# Antibody Fv substitutions against a Methanosarcinaceae metal-binding protein

The target, a metal-binding protein from Methanosarcinaceae or possibly one domain of it: MHKDELIQLHTLMAQIKRYLEDQGVEHDFEDYNSLSISPVHIHRSKAEHKHAIFILGNHLASIISEDEISSVSRTSIRMQEFAERSGNGVSHSN

The starting Fv, numbered sequentially along each chain: VH: EVQLLESGGGLVQPGGSLRLSCAASGFTISDFRLSWVRQAPGKGLELVSDISSPKYGGATYYSDSVKDRFTISRDDSKNTLYLQMNSLRAEDTAVYYCTVRLLLRGMYWGQGTLVTVSS VL: DIQLTQSPSSLSASVGDRVTITCRASQSLSPKSAKRLHWYQQKPGKAPKLLIYRASNLKSGVPSRFSGSGSGTDFTLTISSLQPEDFATYYCQHNEGGILTFGGGTKVEIK

Co-folded model of the target and the binder:
């Protein structure tokens, strides 16, 4: 995936996060916020944007699972596994 | 089918103890904040206690009316929420509901179990 | 902590009547905080059931005669044409920062 496409995806996910917060969701995004990266940081690396995307994705899937008492928790687990693997080449704090 | 099933209610004398259980089926409780809400006969709804998921540290809360007498716990391996009630008083007489807190859609409720505290 | 005051505490109505129930918050809720207000219906001997979530969203399967609205301090639940199955007690509920608050309830009785 090209860096521009990753930044577009990062933008979409940040917009979904904002939408959910505007709908009253109280959710802890600290491990995303602590990365100190947003879609406007176009000079940050492709790997850093990719890691941020998977961290956001895990949070968004977790929000869905915490609002739906059905089996969506498997998606959240898989997103967390991807975030851990992509983070091995990038320094971060959780 | 998603279900919360409370059990362990009954008649008990003042100063006695009961342990309530809430067995969940059709979903896994591990991701959810869980609560006990009670309703005295002919009265409104009152939060008794809640417990966060292990992901958020398993933190507990107790209303002042039950603090130091009641203990909430969860066993996620058994998919079950508990309420240990000690030093029971007449004012603890109520239907006790197990609930799941949802982020966007309020709360999902069990069917309730009646606790009657009288001599 | 936010307190919720429901009015009226009870009302009598006939089938076909329009019913309005009010929930007042003890302090003005921000637009985000207003989204944390929900409405429940409870019939005698039954657990409460979700009716309206986030102030105005109808739960799937709930009839369109039910609606919710409001902002700031004042929130309403409206039943446009009361049906026999709607005779119940209604509760508003707010959840903010882990603090769970219920209104005192409004009992809707047959006239």
């Amino acid at each position: 995936m090209h860096k521009d496409e990753l930044i577009q995806l990062h933008t979409l996910m940040a917009q979904i996060k904002r939408y959910l917060e505007d709908q009253g969701v109280e959710h802890d995004f600290e491990d995303y916020n602590s990365l100190s990266i947003s879609p406007v940081h176009i000079h940050r690396s492709k790997a850093e944007h990719k890691h941020a995307i998977f961290i956001l994705g895990n949070h968004l899937a977790s929000i869905i699972s915490e609002d739906e008492i059905s089996s969506v928790s498997r998606t959240s687990i898989r997103m967390q596994e991807f975030a851990e693997r992509s983070g091995n080449g990038v320094s971060h704090s959780n | 089918e998603v279900q919360l099933l409370e059990s362990g209610g009954g008649l008990v004398q003042p100063g006695g103890s009961l342990r309530l259980s809430c067995a969940a089926s059709g979903f896994t409780i591990s991701d959810f904040r869980l609560s006990w809400v009670r309703q005295a006969p002919g009265k409104g709804l009152e939060l008794v206690s809640d417990i966060s998921s292990p992901k958020y540290g398993g933190a507990t809360y107790y209303s002042d009316s039950v603090k130091d007498r009641f203990t909430i716990s969860r066993d996620d391996s058994k998919n079950t929420l508990y309420l240990q009630m000690n030093s029971l008083r007449a004012e603890d007489t109520a239907v006790y509901y197990c609930t799941v807190r949802l982020l966007l859609r309020g709360m999902y409720w069990g069917q309730g179990t009646l606790v009657t505290v009288s001599s | 902590d936010i307190q919720l005051t429901q009015s009226p505490s009870s009302l009598s109505a006939s089938v076909g009547d329009r019913v309005t129930i009010t929930c007042r918050a003890s302090q003005s809720l921000s637009p985000k905080s207003a989204k944390r207000l929900h409405w429940y219906q409870q019939k005698p001997g039954k657990a409460p059931k979700l009716l309206i979530y986030r102030a105005s969203n109808l739960k799937s399967g709930v009839p369109s005669r039910f609606s919710g609205s409001g902002s700031g301090t004042d929130f309403t639940l409206t039943i446009s044409s009361l049906q026999p199955e709607d005779f119940a007690t209604y509760y508003c509920q707010h959840n903010e920062g882990g603090i769970l608050t219920f209104g005192g309830g409004t009992k809707v009785e047959i006239k």

Every structure here is a prediction, and every binding outcome is inferred from those structures rather than measured.

## Heavy R105P

Heavy R105P ranks far worse than the starting design. In CDR-H3, the arginine forms salt bridges with target D67 and E68, and its backbone hydrogen-bonds to D67. Proline has neither the charge nor an amide hydrogen, and it constrains the loop. Any of these could explain why the variant cannot be placed reliably on the target.

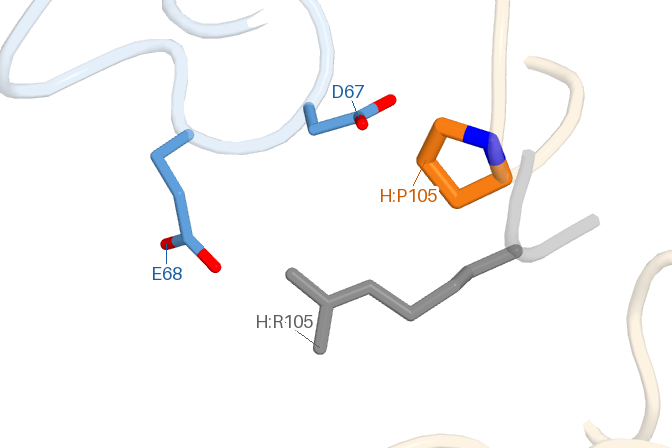
Heavy R105P beside target D67 and E68, with the old side chain gray, the new one orange and target residues blue. Throughout, dashed lines are the polar contacts of just the one model drawn; the text goes by what most predictions agree on, which may be fewer bonds.

## Light R36F + G98R

This pair is predicted to bind far more weakly. Light R36, in CDR-L1, hydrogen-bonds to the backbone of target G24 and rests against G24 and E26, while light G98, in CDR-L3, only grazes E26. Phenylalanine cannot make that hydrogen bond, and arginine may crowd the glycine's position. No convincing complex emerges, and the two effects cannot be separated.

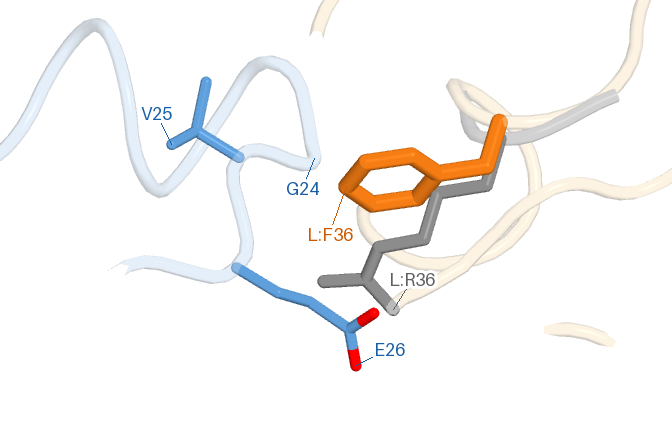
Light R36F, overlaid on the earlier pose, with target G24, V25 and E26.

## Light R36Q

On its own, light R36Q is greatly inferior by the score. Glutamine can still donate a hydrogen bond, but it is shorter than arginine and neutral, and the binding mode becomes uncertain. Reaching target G24 while lying beside acidic E26 seems to take more than polarity.

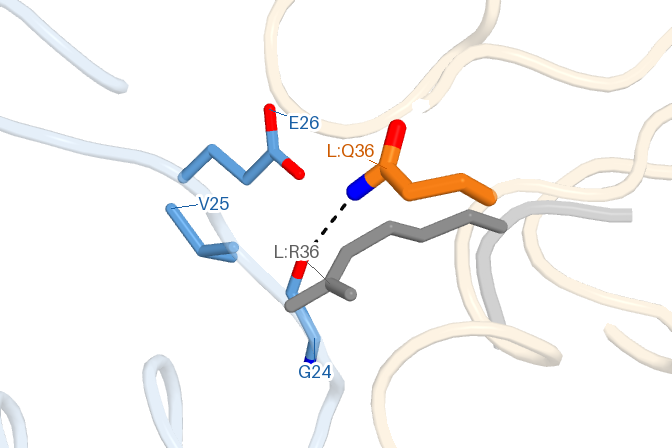
Light R36Q near target G24, V25 and E26.

## Heavy Y108F

Heavy Y108F leaves the ranking essentially unchanged. Either ring sits against target I69 from this CDR-H3 position, so the hydroxyl looks dispensable. Elsewhere, heavy Y56 loses its hydrogen bond to target H27 with no evident net cost. The starting design remains the current lead.

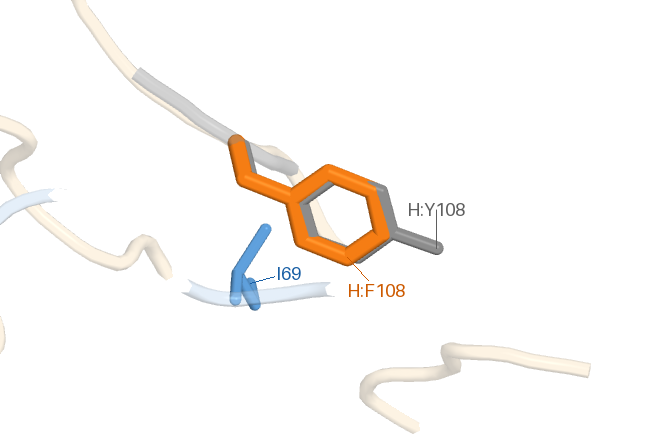
Heavy Y108F at target I69, with the old binder superposed on the new pose.

## Light R36Y

Light R36Y is predicted to impair binding severely, and the model finds no dependable arrangement. Tyrosine offers bulk and a hydrogen-bond donor, but on a rigid, neutral ring. Taken with glutamine, this suggests that the target's G24–E26 loop favors arginine's combination of reach, flexibility and charge.

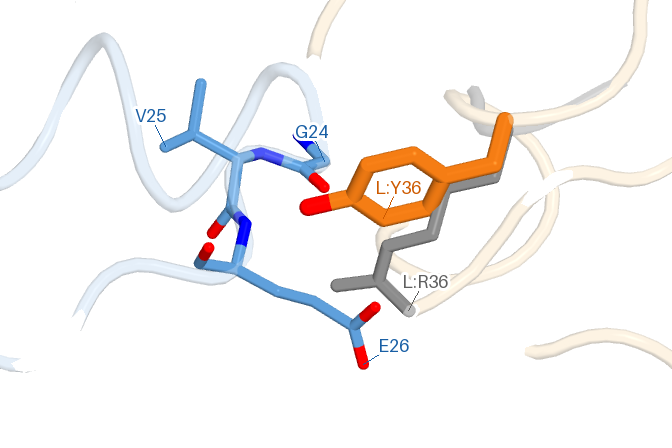
Light R36Y, overlaid on the earlier pose, with target G24, V25 and E26.

## Heavy F27M + L104H

Together, these substitutions rank far worse. Heavy F27, in CDR-H1, leans on target I69. Heavy L104, in CDR-H3, lies against target V25 and D67, with a backbone hydrogen bond to D67. Methionine gives up a flat aromatic face, and histidine brings polarity to a partly hydrophobic contact. Either could be why no credible pose remains.

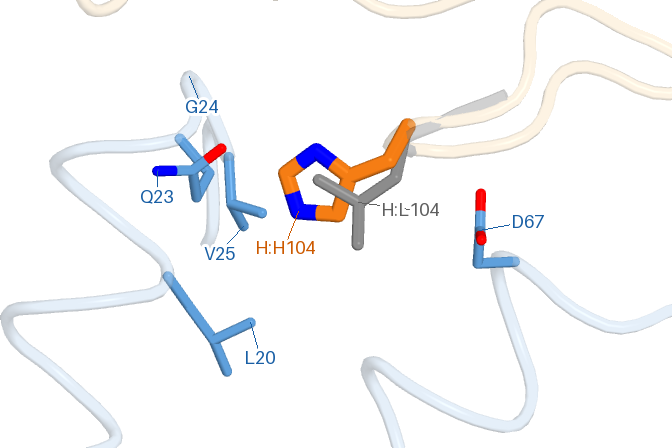
Heavy L104H, overlaid on the earlier pose, with target L20, Q23, G24, V25 and D67.

## Heavy R101E + R105T

Predicted binding is far weaker with heavy R101E + R105T. Heavy R101 only brushes target E66, but glutamate puts a like charge near it, while threonine cannot make the salt bridges of heavy R105. CDR-H3 thus becomes much less positive opposite the acidic E66–E68 stretch. That plausibly explains the lack of a reliable complex, though neither substitution is isolated.

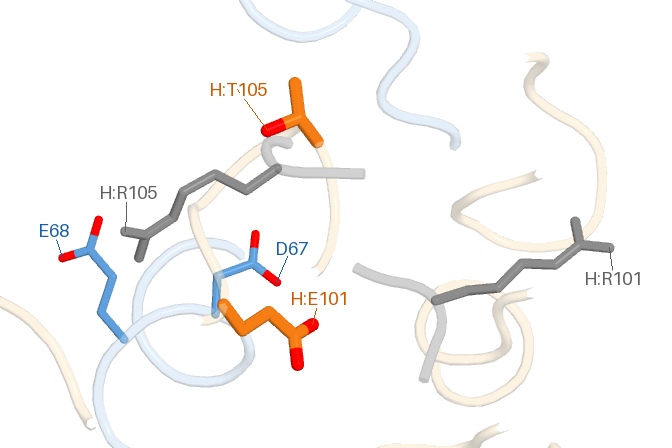
Heavy R101E + R105T with target D67 and E68.

## Heavy L103A

Heavy L103A ranks better and becomes the current lead. The CDR-H3 leucine packs against target I63 and E66 and hydrogen-bonds to D67 through its backbone, whereas alanine makes only glancing contact with these residues and V25. Heavy F32 loses target S65, but light R36 gains a salt bridge with target E26. The local contacts do not explain the gain; perhaps the smaller side chain lets the rest of the Fv seat more comfortably.

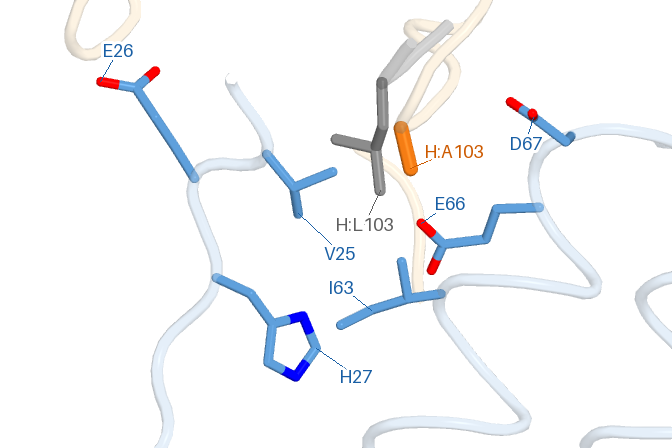
Heavy L103A among target V25, E26, H27, I63, E66 and D67.

## Heavy Y56T + light R54G

This combination is inferior to the current lead by the score. In CDR-H2, threonine keeps the tyrosine's contact with target D28 but not its hydrogen bond to H27. In CDR-L2, glycine gives up the arginine's packing and hydrogen bond with target Q23. A new salt bridge from heavy R101 to target E26 apparently does not compensate, and either substitution may be responsible.

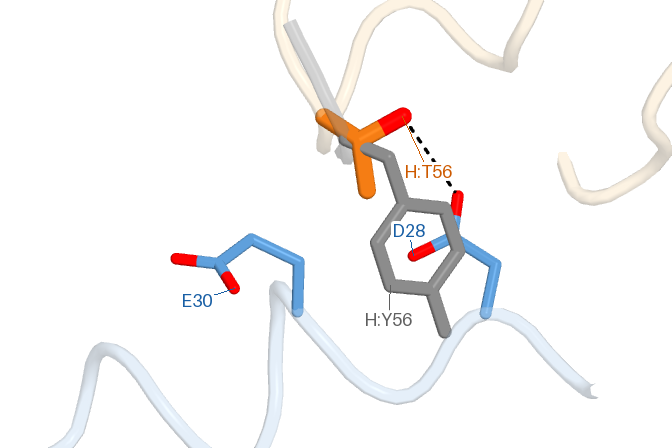
Heavy Y56T near target D28 and E30, with the old binder superposed on the new pose.

## Heavy D31N + Y56K

Heavy D31N + Y56K is predicted to bind more tightly, and both substitutions are carried forward. Heavy K56 trades the tyrosine's contacts with target H27 and D28 for a salt bridge with E66. In CDR-H1, heavy N31 stays as peripheral as the aspartate but removes a negative charge near that same glutamate. Both changes suit an acidic surface, so the credit cannot be assigned to either alone.

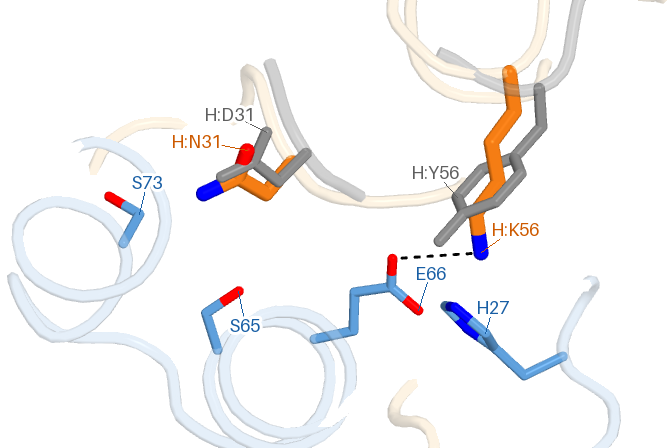
Heavy D31N + Y56K near target H27, S65, E66 and S73, with the old binder superposed on the new pose.

## Light K32F

With light K32F, the design ranks far worse and has no well-defined placement. The CDR-L1 lysine lies along target E21 and D22, acidic residues that suit a flexible, polar neighbor. A bulky hydrophobic ring probably fits poorly there and may hinder their hydration.

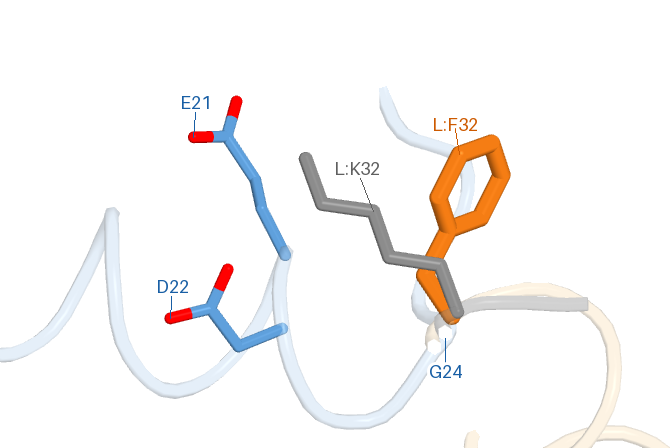
Light K32F, overlaid on the earlier pose, with target E21, D22 and G24.

## Heavy L104V

Heavy L104V is predicted to impair binding. Valine still touches target V25, but the pose shifts, and this residue's packing and backbone hydrogen bond move from target D67 to E68. Heavy L102 and A103 also engage E68, while heavy F32 loses its contact with target E66 and heavy K56 its salt bridge there. The shorter, β-branched side chain seems unable to hold CDR-H3 in register.

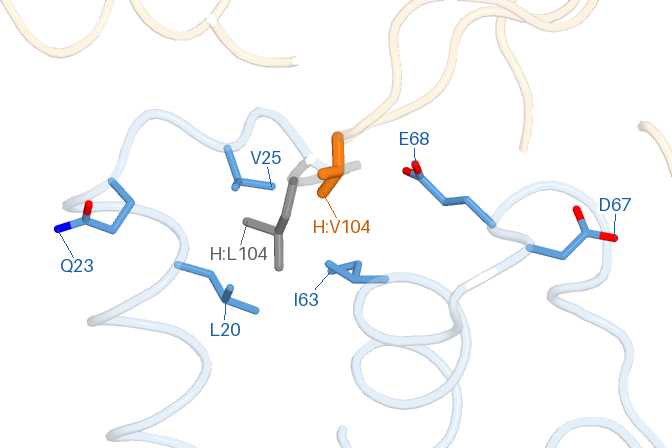
Heavy L104V among target L20, Q23, V25, I63, D67 and E68.

## Heavy A103G

Heavy A103G is far inferior by the score. In the current lead, the alanine nestles against target E66 and D67, and its backbone hydrogen-bonds to D67 and to the main chain of E66. Glycine could in principle make those bonds, yet no trustworthy pose is found. Losing the methyl probably removes useful packing and loosens the loop, so the preference appears to be for a small side chain rather than none.

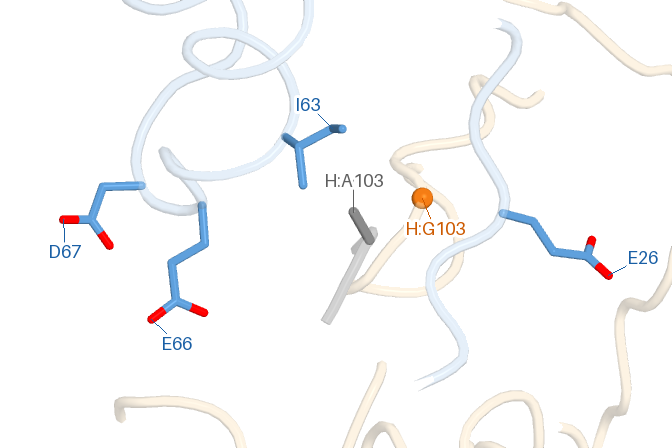
Heavy A103G with target E26, I63, E66 and D67.

## Light K32Q

Light K32Q makes no appreciable difference to predicted binding and is not kept. Glutamine stays against target D22 while letting go of E21. The positive charge therefore looks optional, which suggests that phenylalanine's problem is its shape or hydrophobicity.

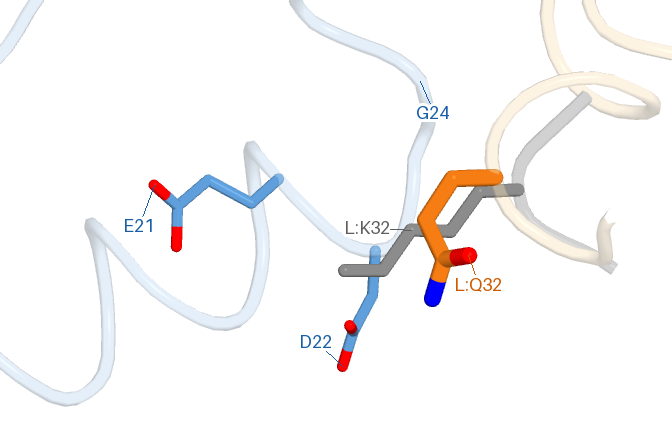
Light K32Q beside target E21, D22 and G24.

## Heavy N31K

The ranking is about level with heavy N31K. Lysine settles against target S65, which asparagine only skims; heavy F27 picks up target S70, and heavy L102 loses I69. The added charge finds no salt bridge, perhaps explaining the lack of benefit. The current lead keeps its asparagine.

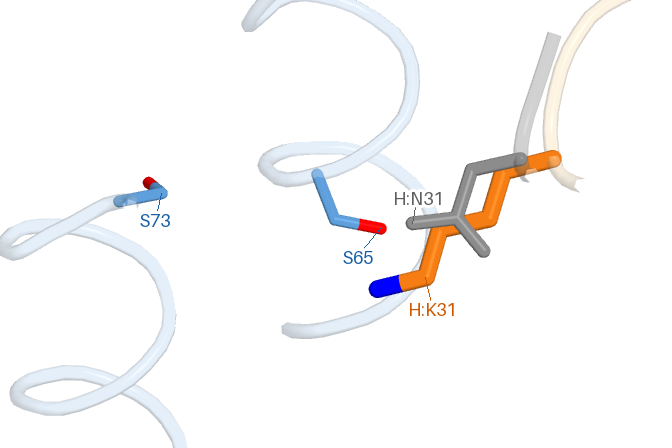
Heavy N31K near target S65 and S73.

## Heavy L102R

Heavy L102R is superior by the score and joins the current lead. Arginine preserves the CDR-H3 leucine's packing on target D67 and I69 and adds a hydrogen bond to the D67 backbone. Heavy N31 also closes on target S65, and heavy F32 on D67. Arginine's aliphatic stem likely stands in for leucine while its tip satisfies a backbone carbonyl.

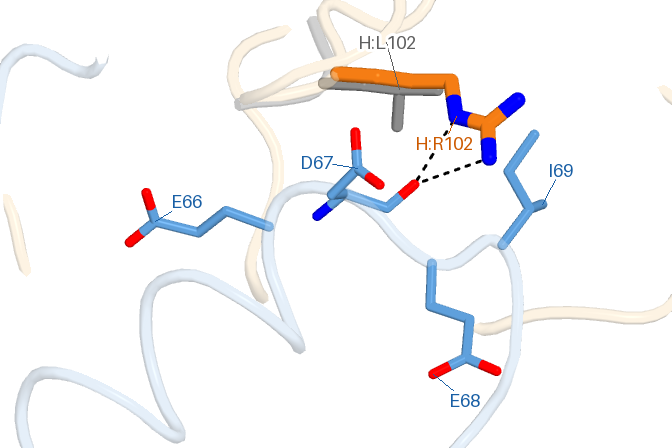
Heavy L102R alongside target E66, D67, E68 and I69.

## Light K32D + R36I

Light K32D + R36I ranks far worse, leaving the binding mode unresolved. Aspartate puts a negative charge by target E21 and D22. Isoleucine can make neither the arginine's hydrogen bond to target G24 nor its salt bridge with E26. Since single substitutions of light R36 are so costly, the result says little about aspartate alone.

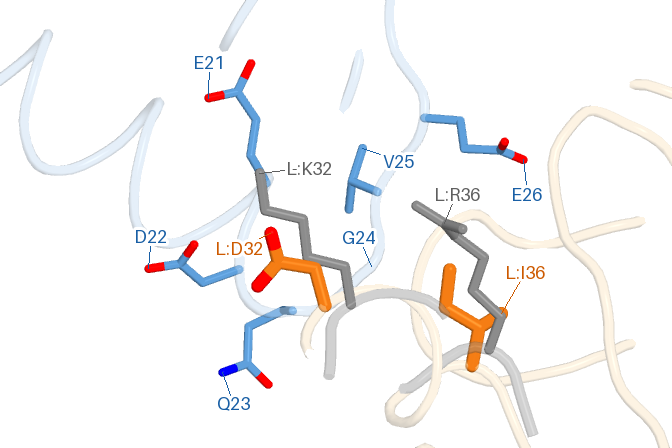
Light K32D + R36I, overlaid on the earlier pose, with target residues E21 through E26.

## The best design and what the target favors

The best design carries heavy D31N + Y56K + L102R + L103A and an unchanged light chain. It ranks far better than the start, with a moderately confident predicted interface.

Its sequence: VH: EVQLLESGGGLVQPGGSLRLSCAASGFTISNFRLSWVRQAPGKGLELVSDISSPKKGGATYYSDSVKDRFTISRDDSKNTLYLQMNSLRAEDTAVYYCTVRRALRGMYWGQGTLVTVSS VL: DIQLTQSPSSLSASVGDRVTITCRASQSLSPKSAKRLHWYQQKPGKAPKLLIYRASNLKSGVPSRFSGSGSGTDFTLTISSLQPEDFATYYCQHNEGGILTFGGGTKVEIK

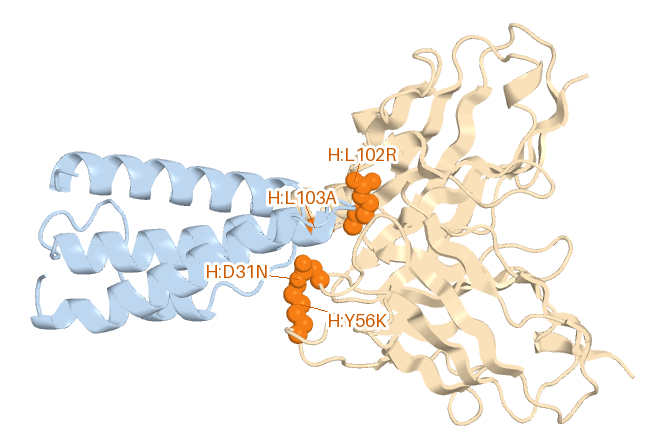
The whole final complex, with the target pale blue, the binder pale orange and the substituted side chains as orange spheres.

The predictions favor a CDR-H3 that holds target E66 and D67 through backbone hydrogen bonds and well-sized side chains. That means arginine at heavy 102, alanine over leucine or glycine at heavy 103, and leucine at heavy 104 against target L20 and V25. Heavy R105 pairs with target D67, and heavy K56, favored together with N31, pairs with E66. Target I69 is covered by heavy V2, F27, F32 and Y108, where phenylalanine does as well as the tyrosine.

On the light chain, the clearest predicted preference is for R36, which engages the target's G24 backbone and E26. Light 32 accepts lysine or glutamine beside target D22, and light R54 supplies a hydrogen bond to target Q23, though it is never changed alone.

The predictions argue against replacing light R36, against phenylalanine at light 32, and against glycine at heavy 103, valine at heavy 104 or proline at heavy 105. New acidic residues also look unpromising, although they appear only in paired substitutions. Positive charge seems most useful on this acidic surface where it reaches a specific carboxylate or backbone carbonyl.